Mutations in a nanobody against a Knr4/Smi1-like domain

The nanobody covers a surface of a Knr4/Smi1-like domain-containing protein from Bacteroidota, where strands, a helical stretch and loops meet and aromatic side chains lie among acidic ones. All structures and effects on binding are estimates from computer modelling, and none has been measured.

Target sequence: MKDFENILIENGWKKHIENSENSSLIFEDIEKMIGFKLPDDYSEYVQNFYGGENFIGNEYIILWDLNDLVEYNQDYEIIQNLKNIIGIGGNGGGEFIGIEYLKDSEYRIVLCPLIGMNEKDFMEIGSSFSDFLMRLQLGKNWFK

Starting nanobody: EVQLVESGGGLVQAGGSLRLSCVASGIIFKFHRMAWYRQPPGNERDWVATIGFRGTKYADSVKGRFTVSRDNAKNTLYLQMNSLEPEDTATYYCWDYAYQIWGQGTLVTVSS

Residues are numbered sequentially along each chain, not by an antibody scheme. Mutations are always in the binder, and each trial is made on the current lead, initially the starting design.

Trial 1 combines I28->V and F31->L in the first binding loop, CDR1. I28 rests against target D75 and Y76, with a backbone hydrogen bond to Y76, while F31 lies among target I62, W64, Y72 and Y76. The variant is thought to leave the binder less able to bind. It has no reliable placement on the target, so its contacts are unknown. Both side chains shrink, which may leave this hydrophobic patch underfilled.

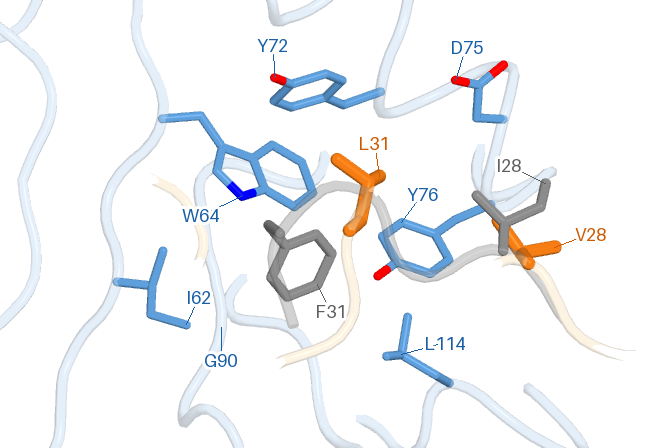
I28->V and F31->L near target I62, W64, Y72 and Y76, with old side chains in gray, new ones in orange and target residues in blue. In every panel, a dashed line is a polar contact in that particular model; some don't hold up in repeat predictions, and the text doesn't count them.

Trial 2 makes F31->E alone, replacing the ring that contacts target I62, W64, Y72 and Y76. Predicted affinity turns out lower, and the binding position is uncertain. Glutamate probably suits the site poorly because it brings a charge into hydrophobic surroundings, on a surface that is already acidic.

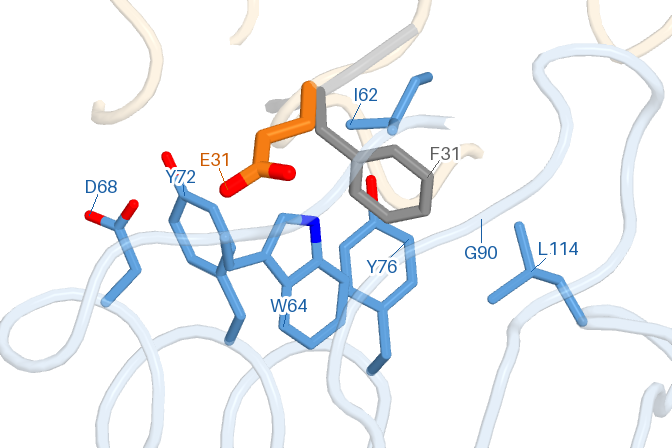
F31->E laid onto the earlier design's pose, with target I62, W64, D68, Y72 and Y76.

Trial 3 pairs A98->E with Y99->Q in CDR3. A98 grazes the target's G92–G94 loop, and Y99 leans on target I115. Against the current lead, modelled affinity is lower. No dependable complex emerges. Crowding of the glycine loop by glutamate and loss of the tyrosine's hydrophobic contact are both plausible causes.

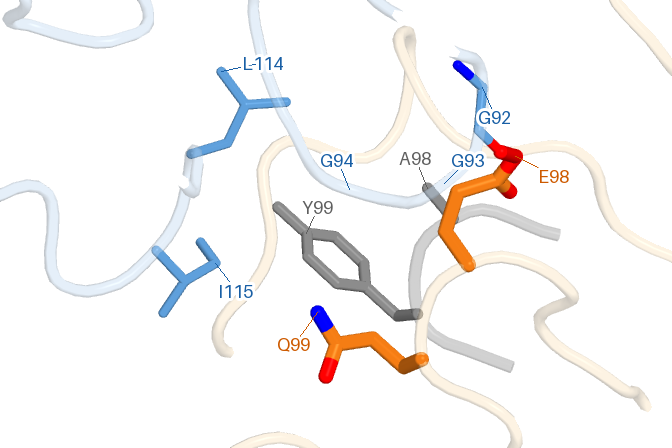
A98->E and Y99->Q beside target G92, G93, G94 and I115.

Trial 4 introduces I28->R and R33->Y in CDR1, where I28 contacts target D75 and Y76 and R33 lies against target Y60. If tested, this variant is expected to come out behind the current lead. Its placement is unresolved, so no contacts explain the decline. A positive charge near target D75 might seem attractive, but it brings no net benefit in this pairing.

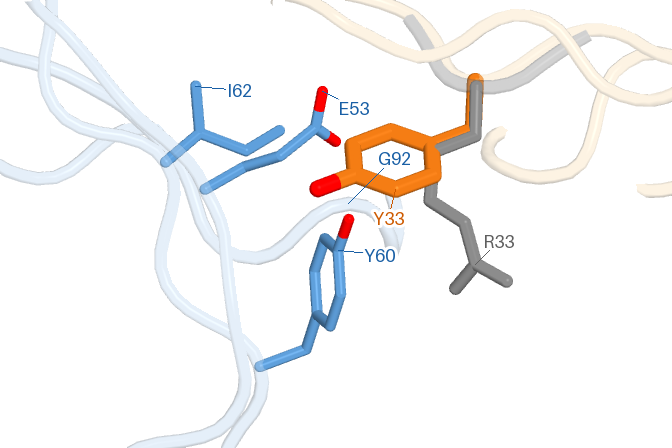
R33->Y laid onto the earlier design's pose, with target E53, Y60, I62 and G92.

Trial 5 exchanges basic residues through K30->R and R33->K. In CDR1, K30 forms salt bridges with target E71 and D75, touches Y72 and hydrogen-bonds through its backbone to Y76; R33 contacts target Y60. The exchange is predicted to leave the binder less able to bind. The model finds no convincing arrangement and the cause is unclear, but conserving charge evidently does not guarantee the same result.

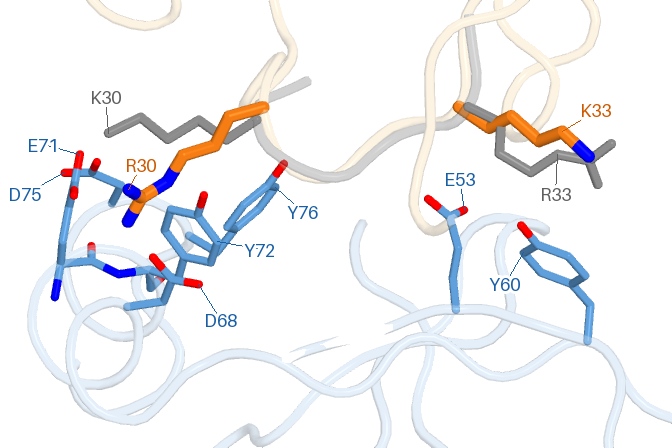
K30->R and R33->K laid onto the earlier design's pose, with target Y60, E71, Y72, D75 and Y76.

Trial 6 makes G55->M in CDR2 and Y97->W in CDR3. The original residues have only marginal contact, G55 with target E53 and Y97 with target G92. Computed affinity turns out higher, and the variant becomes the current lead. M55 lies against target E53 and forms a backbone hydrogen bond to it, while W97 only brushes target G92 and G93. Closer contact along the target strand is a likely contributor, though neither mutation is tested alone.

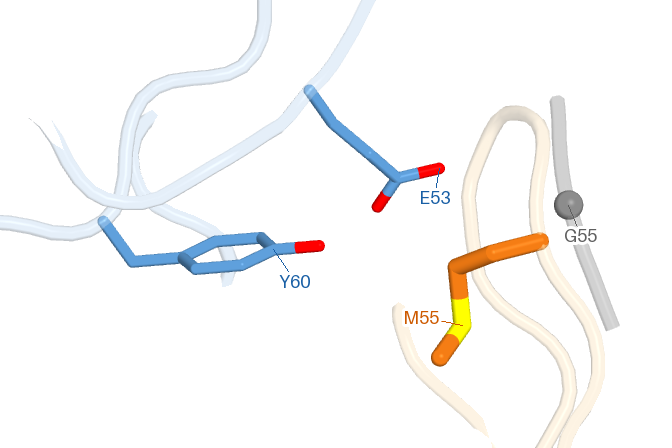
G55->M beside target E53 and Y60.

Trial 7 combines F31->L with A98->S. In the current lead, F31 reaches target L114 as well as I62, W64, Y72 and Y76, and A98 skims target G92–G94. Predicted affinity is far lower than the lead's, with no trustworthy binding position. Leucine lacks the broad, flat face that phenylalanine offers these aromatic neighbours, although the serine may share responsibility.

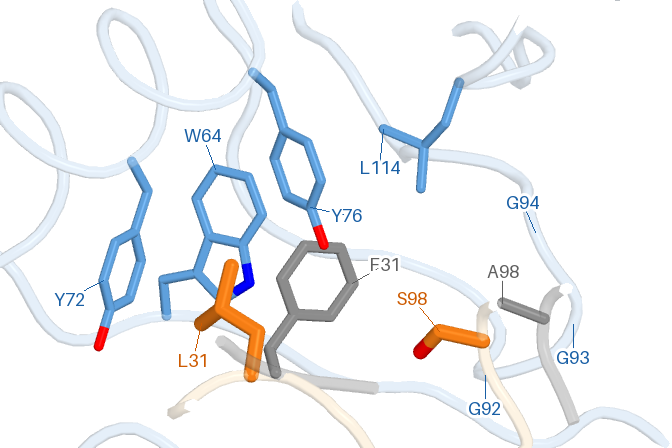
F31->L and A98->S with target W64, Y72, Y76, L114 and G92–G94.

Trial 8 makes F53->N in CDR2. F53 sits against target G51, G52, I62 and W64, and its backbone hydrogen-bonds to target E53. This variant is expected to fall far behind the current lead, and it cannot be placed with confidence. Asparagine could in principle keep the backbone bond, so the loss probably reflects removal of the ring from target I62 and W64.

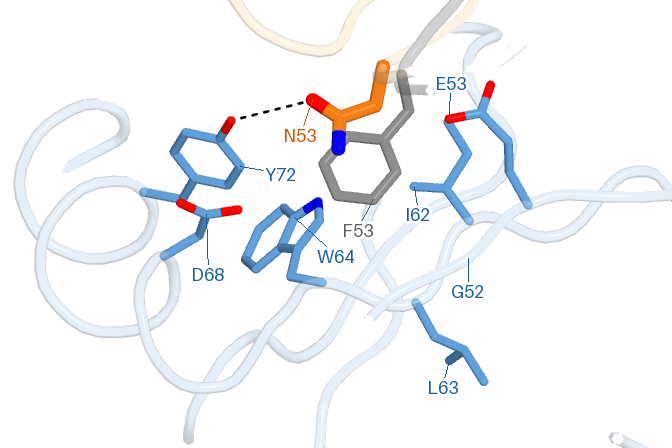
F53->N near target G52, E53, I62 and W64.

Trial 9 pairs F31->H with A98->S, again altering the ring in the target's aromatic patch and the alanine at the edge of its glycine loop. The variant is thought to be much less able to bind. Its position on the target remains undetermined. Histidine keeps a ring, but a smaller and more polar one that may fit the patch poorly; the serine again prevents a clean attribution.

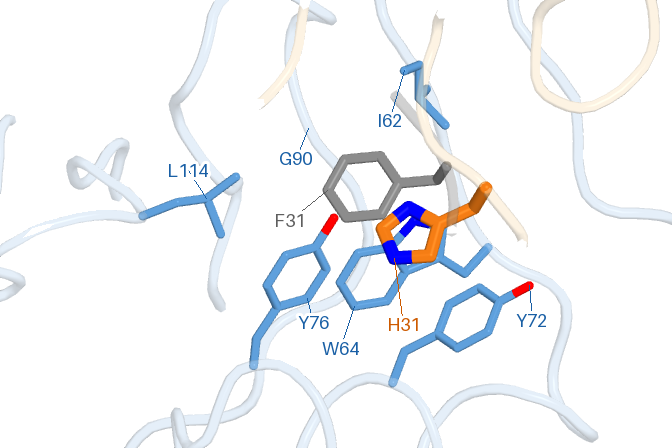
F31->H among target I62, W64, Y72, Y76 and L114.

Trial 10 introduces F29->P in CDR1, at a residue with only glancing contact to target Y76. Modelled affinity turns out far lower, and no credible complex is found. So slight a contact hardly explains the result. Proline restricts the backbone and removes a side chain that often anchors CDR1 to the nanobody core, so it may distort the loop that presents F31.

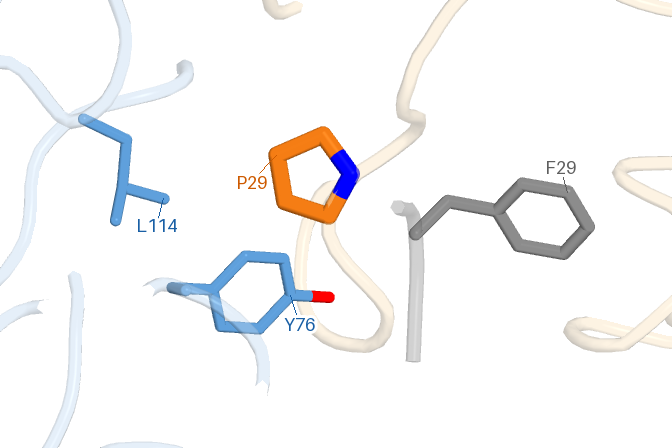
F29->P near target Y76 and L114.

Trial 11 makes K30->R and R33->L. K30 has salt bridges to target E71 and D75, a contact with Y72 and a backbone bond to Y76, whereas R33 now only grazes target Y60. Predicted affinity is higher than that of the current lead, which this variant replaces. The binder shifts on the target. R30 retains target Y72 and the D75 salt bridge, and L33 settles against target F55 and Y60, with a backbone-to-backbone hydrogen bond to G92. Binder H32 gains target G93 and binder W97 gains target F55, while binder I28 loses its contacts with target D75 and Y76.

K30->R also appeared in trial 5, with lysine at position 33, so leucine seems the likelier source of the gain, although the background differs too. A compact, uncharged side chain plausibly lets the loop sit closer to the target's aromatic strand residues.

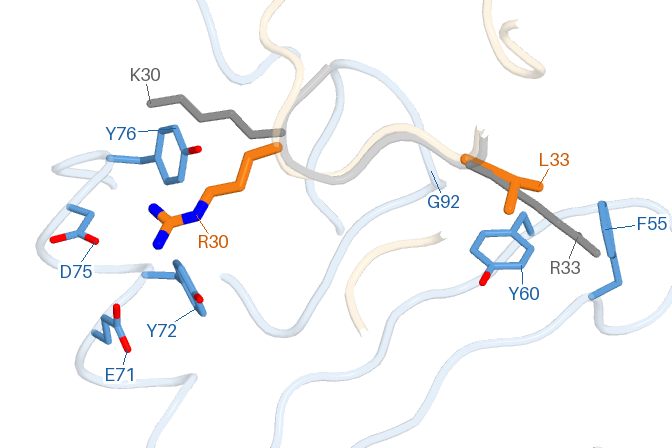
K30->R and R33->L, with the old binder laid onto the new pose, near target F55, Y60, Y72, D75 and G92.

Trial 12 combines I28->L and H32->N in CDR1. I28 now has no consistent target contact, and H32 rests on target G93. If tested, the variant is predicted to trail the current lead. L28 reaches target I115, and N32 touches target G92 in place of G93. These contacts do not clearly explain the decline, though asparagine may cover the glycine loop less well than a flat histidine ring.

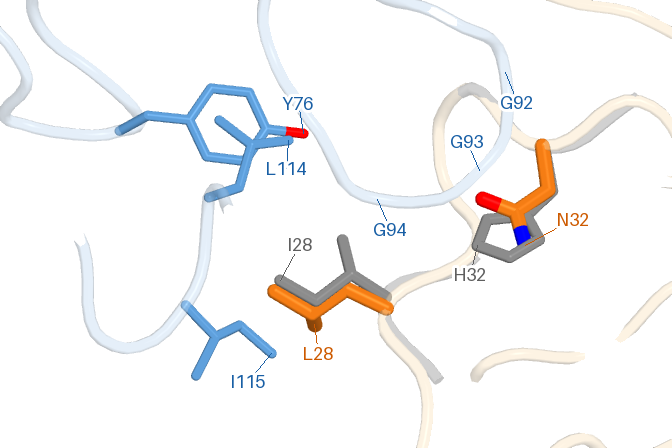
I28->L and H32->N with target G92–G94, L114 and I115.

Trial 13 makes Q100->D at a CDR3 position with no persistent contact to the target. The mutation is thought to leave the binder better able to bind, and it is carried into the current lead. D100 makes no steady contact either. Elsewhere, binder I28 gains target Y76 and L114, and binder H32 forms a hydrogen bond to the backbone of target G94. The effect is presumably indirect, perhaps through a small adjustment of the loops.

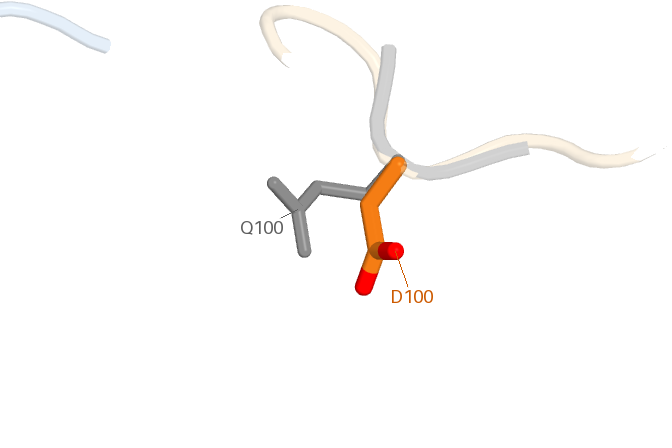
Q100->D, with no target residue close enough to be drawn.

Trial 14 pairs R30->L with F31->H. In the current lead, R30 lies against target Y72, and F31 contacts target I62, W64, Y72, Y76 and L114. Computed affinity turns out lower. L30 touches target Y76 instead, and H31 hydrogen-bonds to Y76 and keeps L114 but no longer reaches I62, W64 or Y72. Binder R54 gains a hydrogen bond to target Y72, while binder I28 loses target Y76 and L114. The new polar bonds apparently do not compensate for the lost hydrophobic contact.

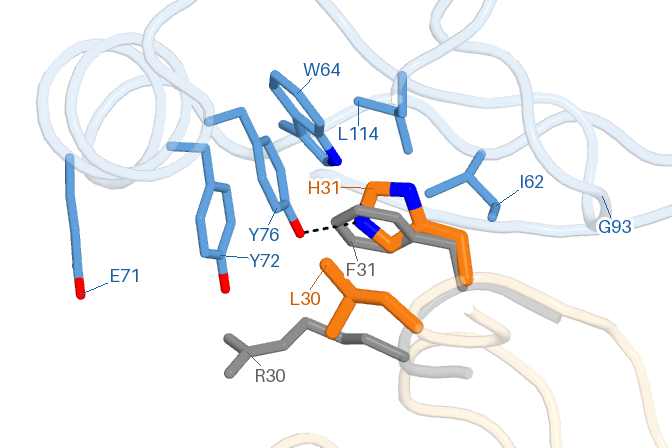
R30->L and F31->H near target I62, W64, Y72, Y76 and L114.

Trial 15 makes F31->L and L33->Y. F31 occupies the patch around target W64 and Y72, while L33 contacts target F55 and Y60 and bonds to the G92 backbone. Relative to the current lead, predicted affinity is far lower. Y33 keeps the leucine's partners, but L31 retains only target I62, Y76 and L114. Binder R30 moves from target Y72 to Y76, binder I28 loses target Y76, and binder W97 gains target E59. Withdrawal from target W64 and Y72 is the most visible explanation, though the bulkier tyrosine may also contribute.

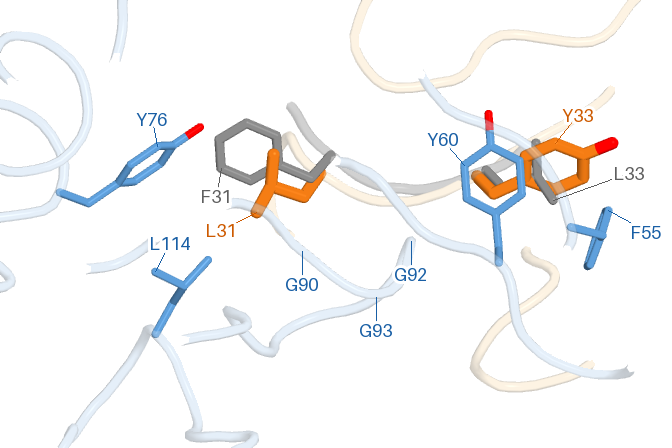
F31->L and L33->Y with target F55, Y60, Y76, G92 and L114.

Trial 16 introduces W97->K, replacing the CDR3 ring system that now lies against target F55 and Y60. The variant is expected to come out far behind the current lead. K97 instead touches target G93 and hydrogen-bonds to the backbone of N91. Binder L33 and A98 gain contacts on the target's glycine loop, and binder F53 gains a backbone bond to target Y60. However, binder I28 and F31 both lose target L114, and I28 also loses I115. A flexible, charged chain probably cannot replace the tryptophan's broad cover of the aromatic pair.

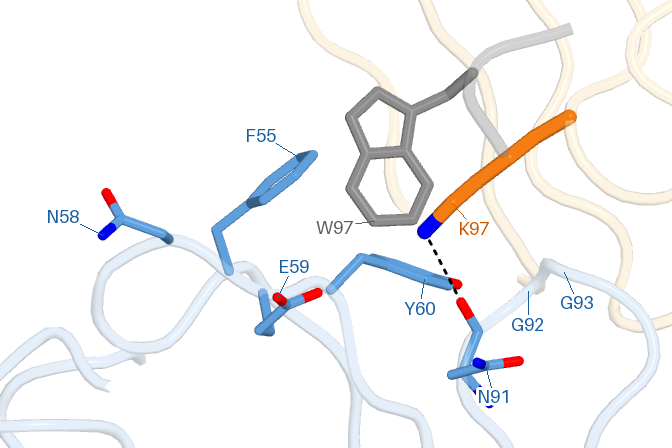
W97->K near target F55, Y60, N91 and G93.

Trial 17 combines H32->L in CDR1 with R54->L in CDR2. H32 rests on target G93 and hydrogen-bonds to the G94 backbone; R54 has a backbone bond to target E53 and a salt bridge with D68. The pair is predicted to leave the binder much less able to bind. L32 keeps target G93 and L54 keeps the backbone bond, but the G94 bond and the salt bridge disappear. Binder F31 gains target G90, yet it and binder R30 lose target Y72, and binder I28 loses target Y76. Leucine can supply neither polar interaction, which probably loosens the fit against the helix, although the two mutations cannot be separated.

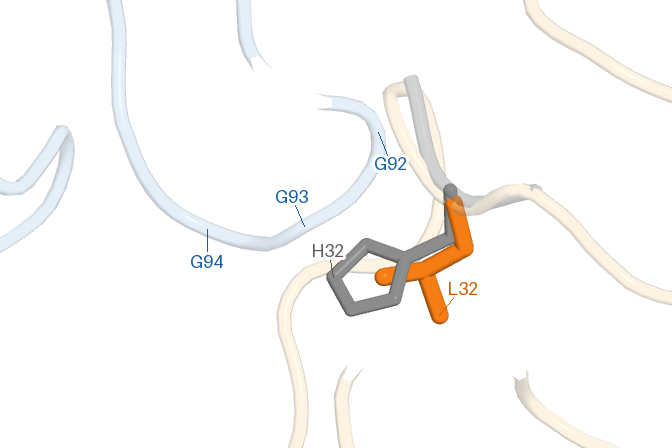
H32->L beside target G92, G93 and G94.

The best design overall is the variant from trial 13, which carries K30->R, R33->L, G55->M, Y97->W and Q100->D. It is predicted to bind far better than the starting nanobody, and its modelled interface is of moderate confidence.

Final nanobody: EVQLVESGGGLVQAGGSLRLSCVASGIIFRFHLMAWYRQPPGNERDWVATIGFRMTKYADSVKGRFTVSRDNAKNTLYLQMNSLEPEDTATYYCWDWAYDIWGQGTLVTVSS

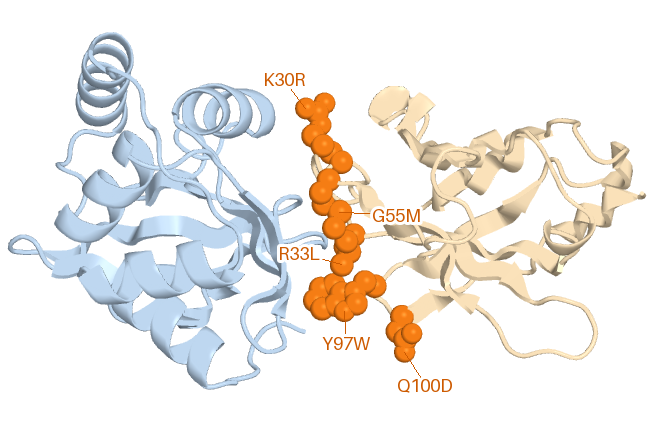
The whole final complex, with the target in pale blue, the binder in pale orange and side chains that differ from the start as orange spheres.

For this target, the predictions favor large hydrophobic rings over its aromatic patches. Binder F31 covers target I62, W64, Y72, Y76 and L114, binder F53 adjoins it on target I62, W64 and Y72, and binder W97 covers target F55 and Y60. Each of these positions has a single mutation showing the predicted cost of a polar or charged replacement. Beside W97, a compact hydrophobic residue such as leucine appears to suit position 33.

Around this core, the favored arrangement has binder I28 against target Y76, L114 and I115, binder R30 against target Y72, and binder M55 along target E53. It also keeps a hydrogen-bonding histidine at 32 for the glycine loop and an arginine at 54 for target D68. These preferences rest on paired mutations and are less certain, while aspartate at 100 seems to help indirectly. The predictions argue against leucine, histidine or glutamate at 31, proline at 29, and trading broad hydrophobic contact for isolated hydrogen bonds.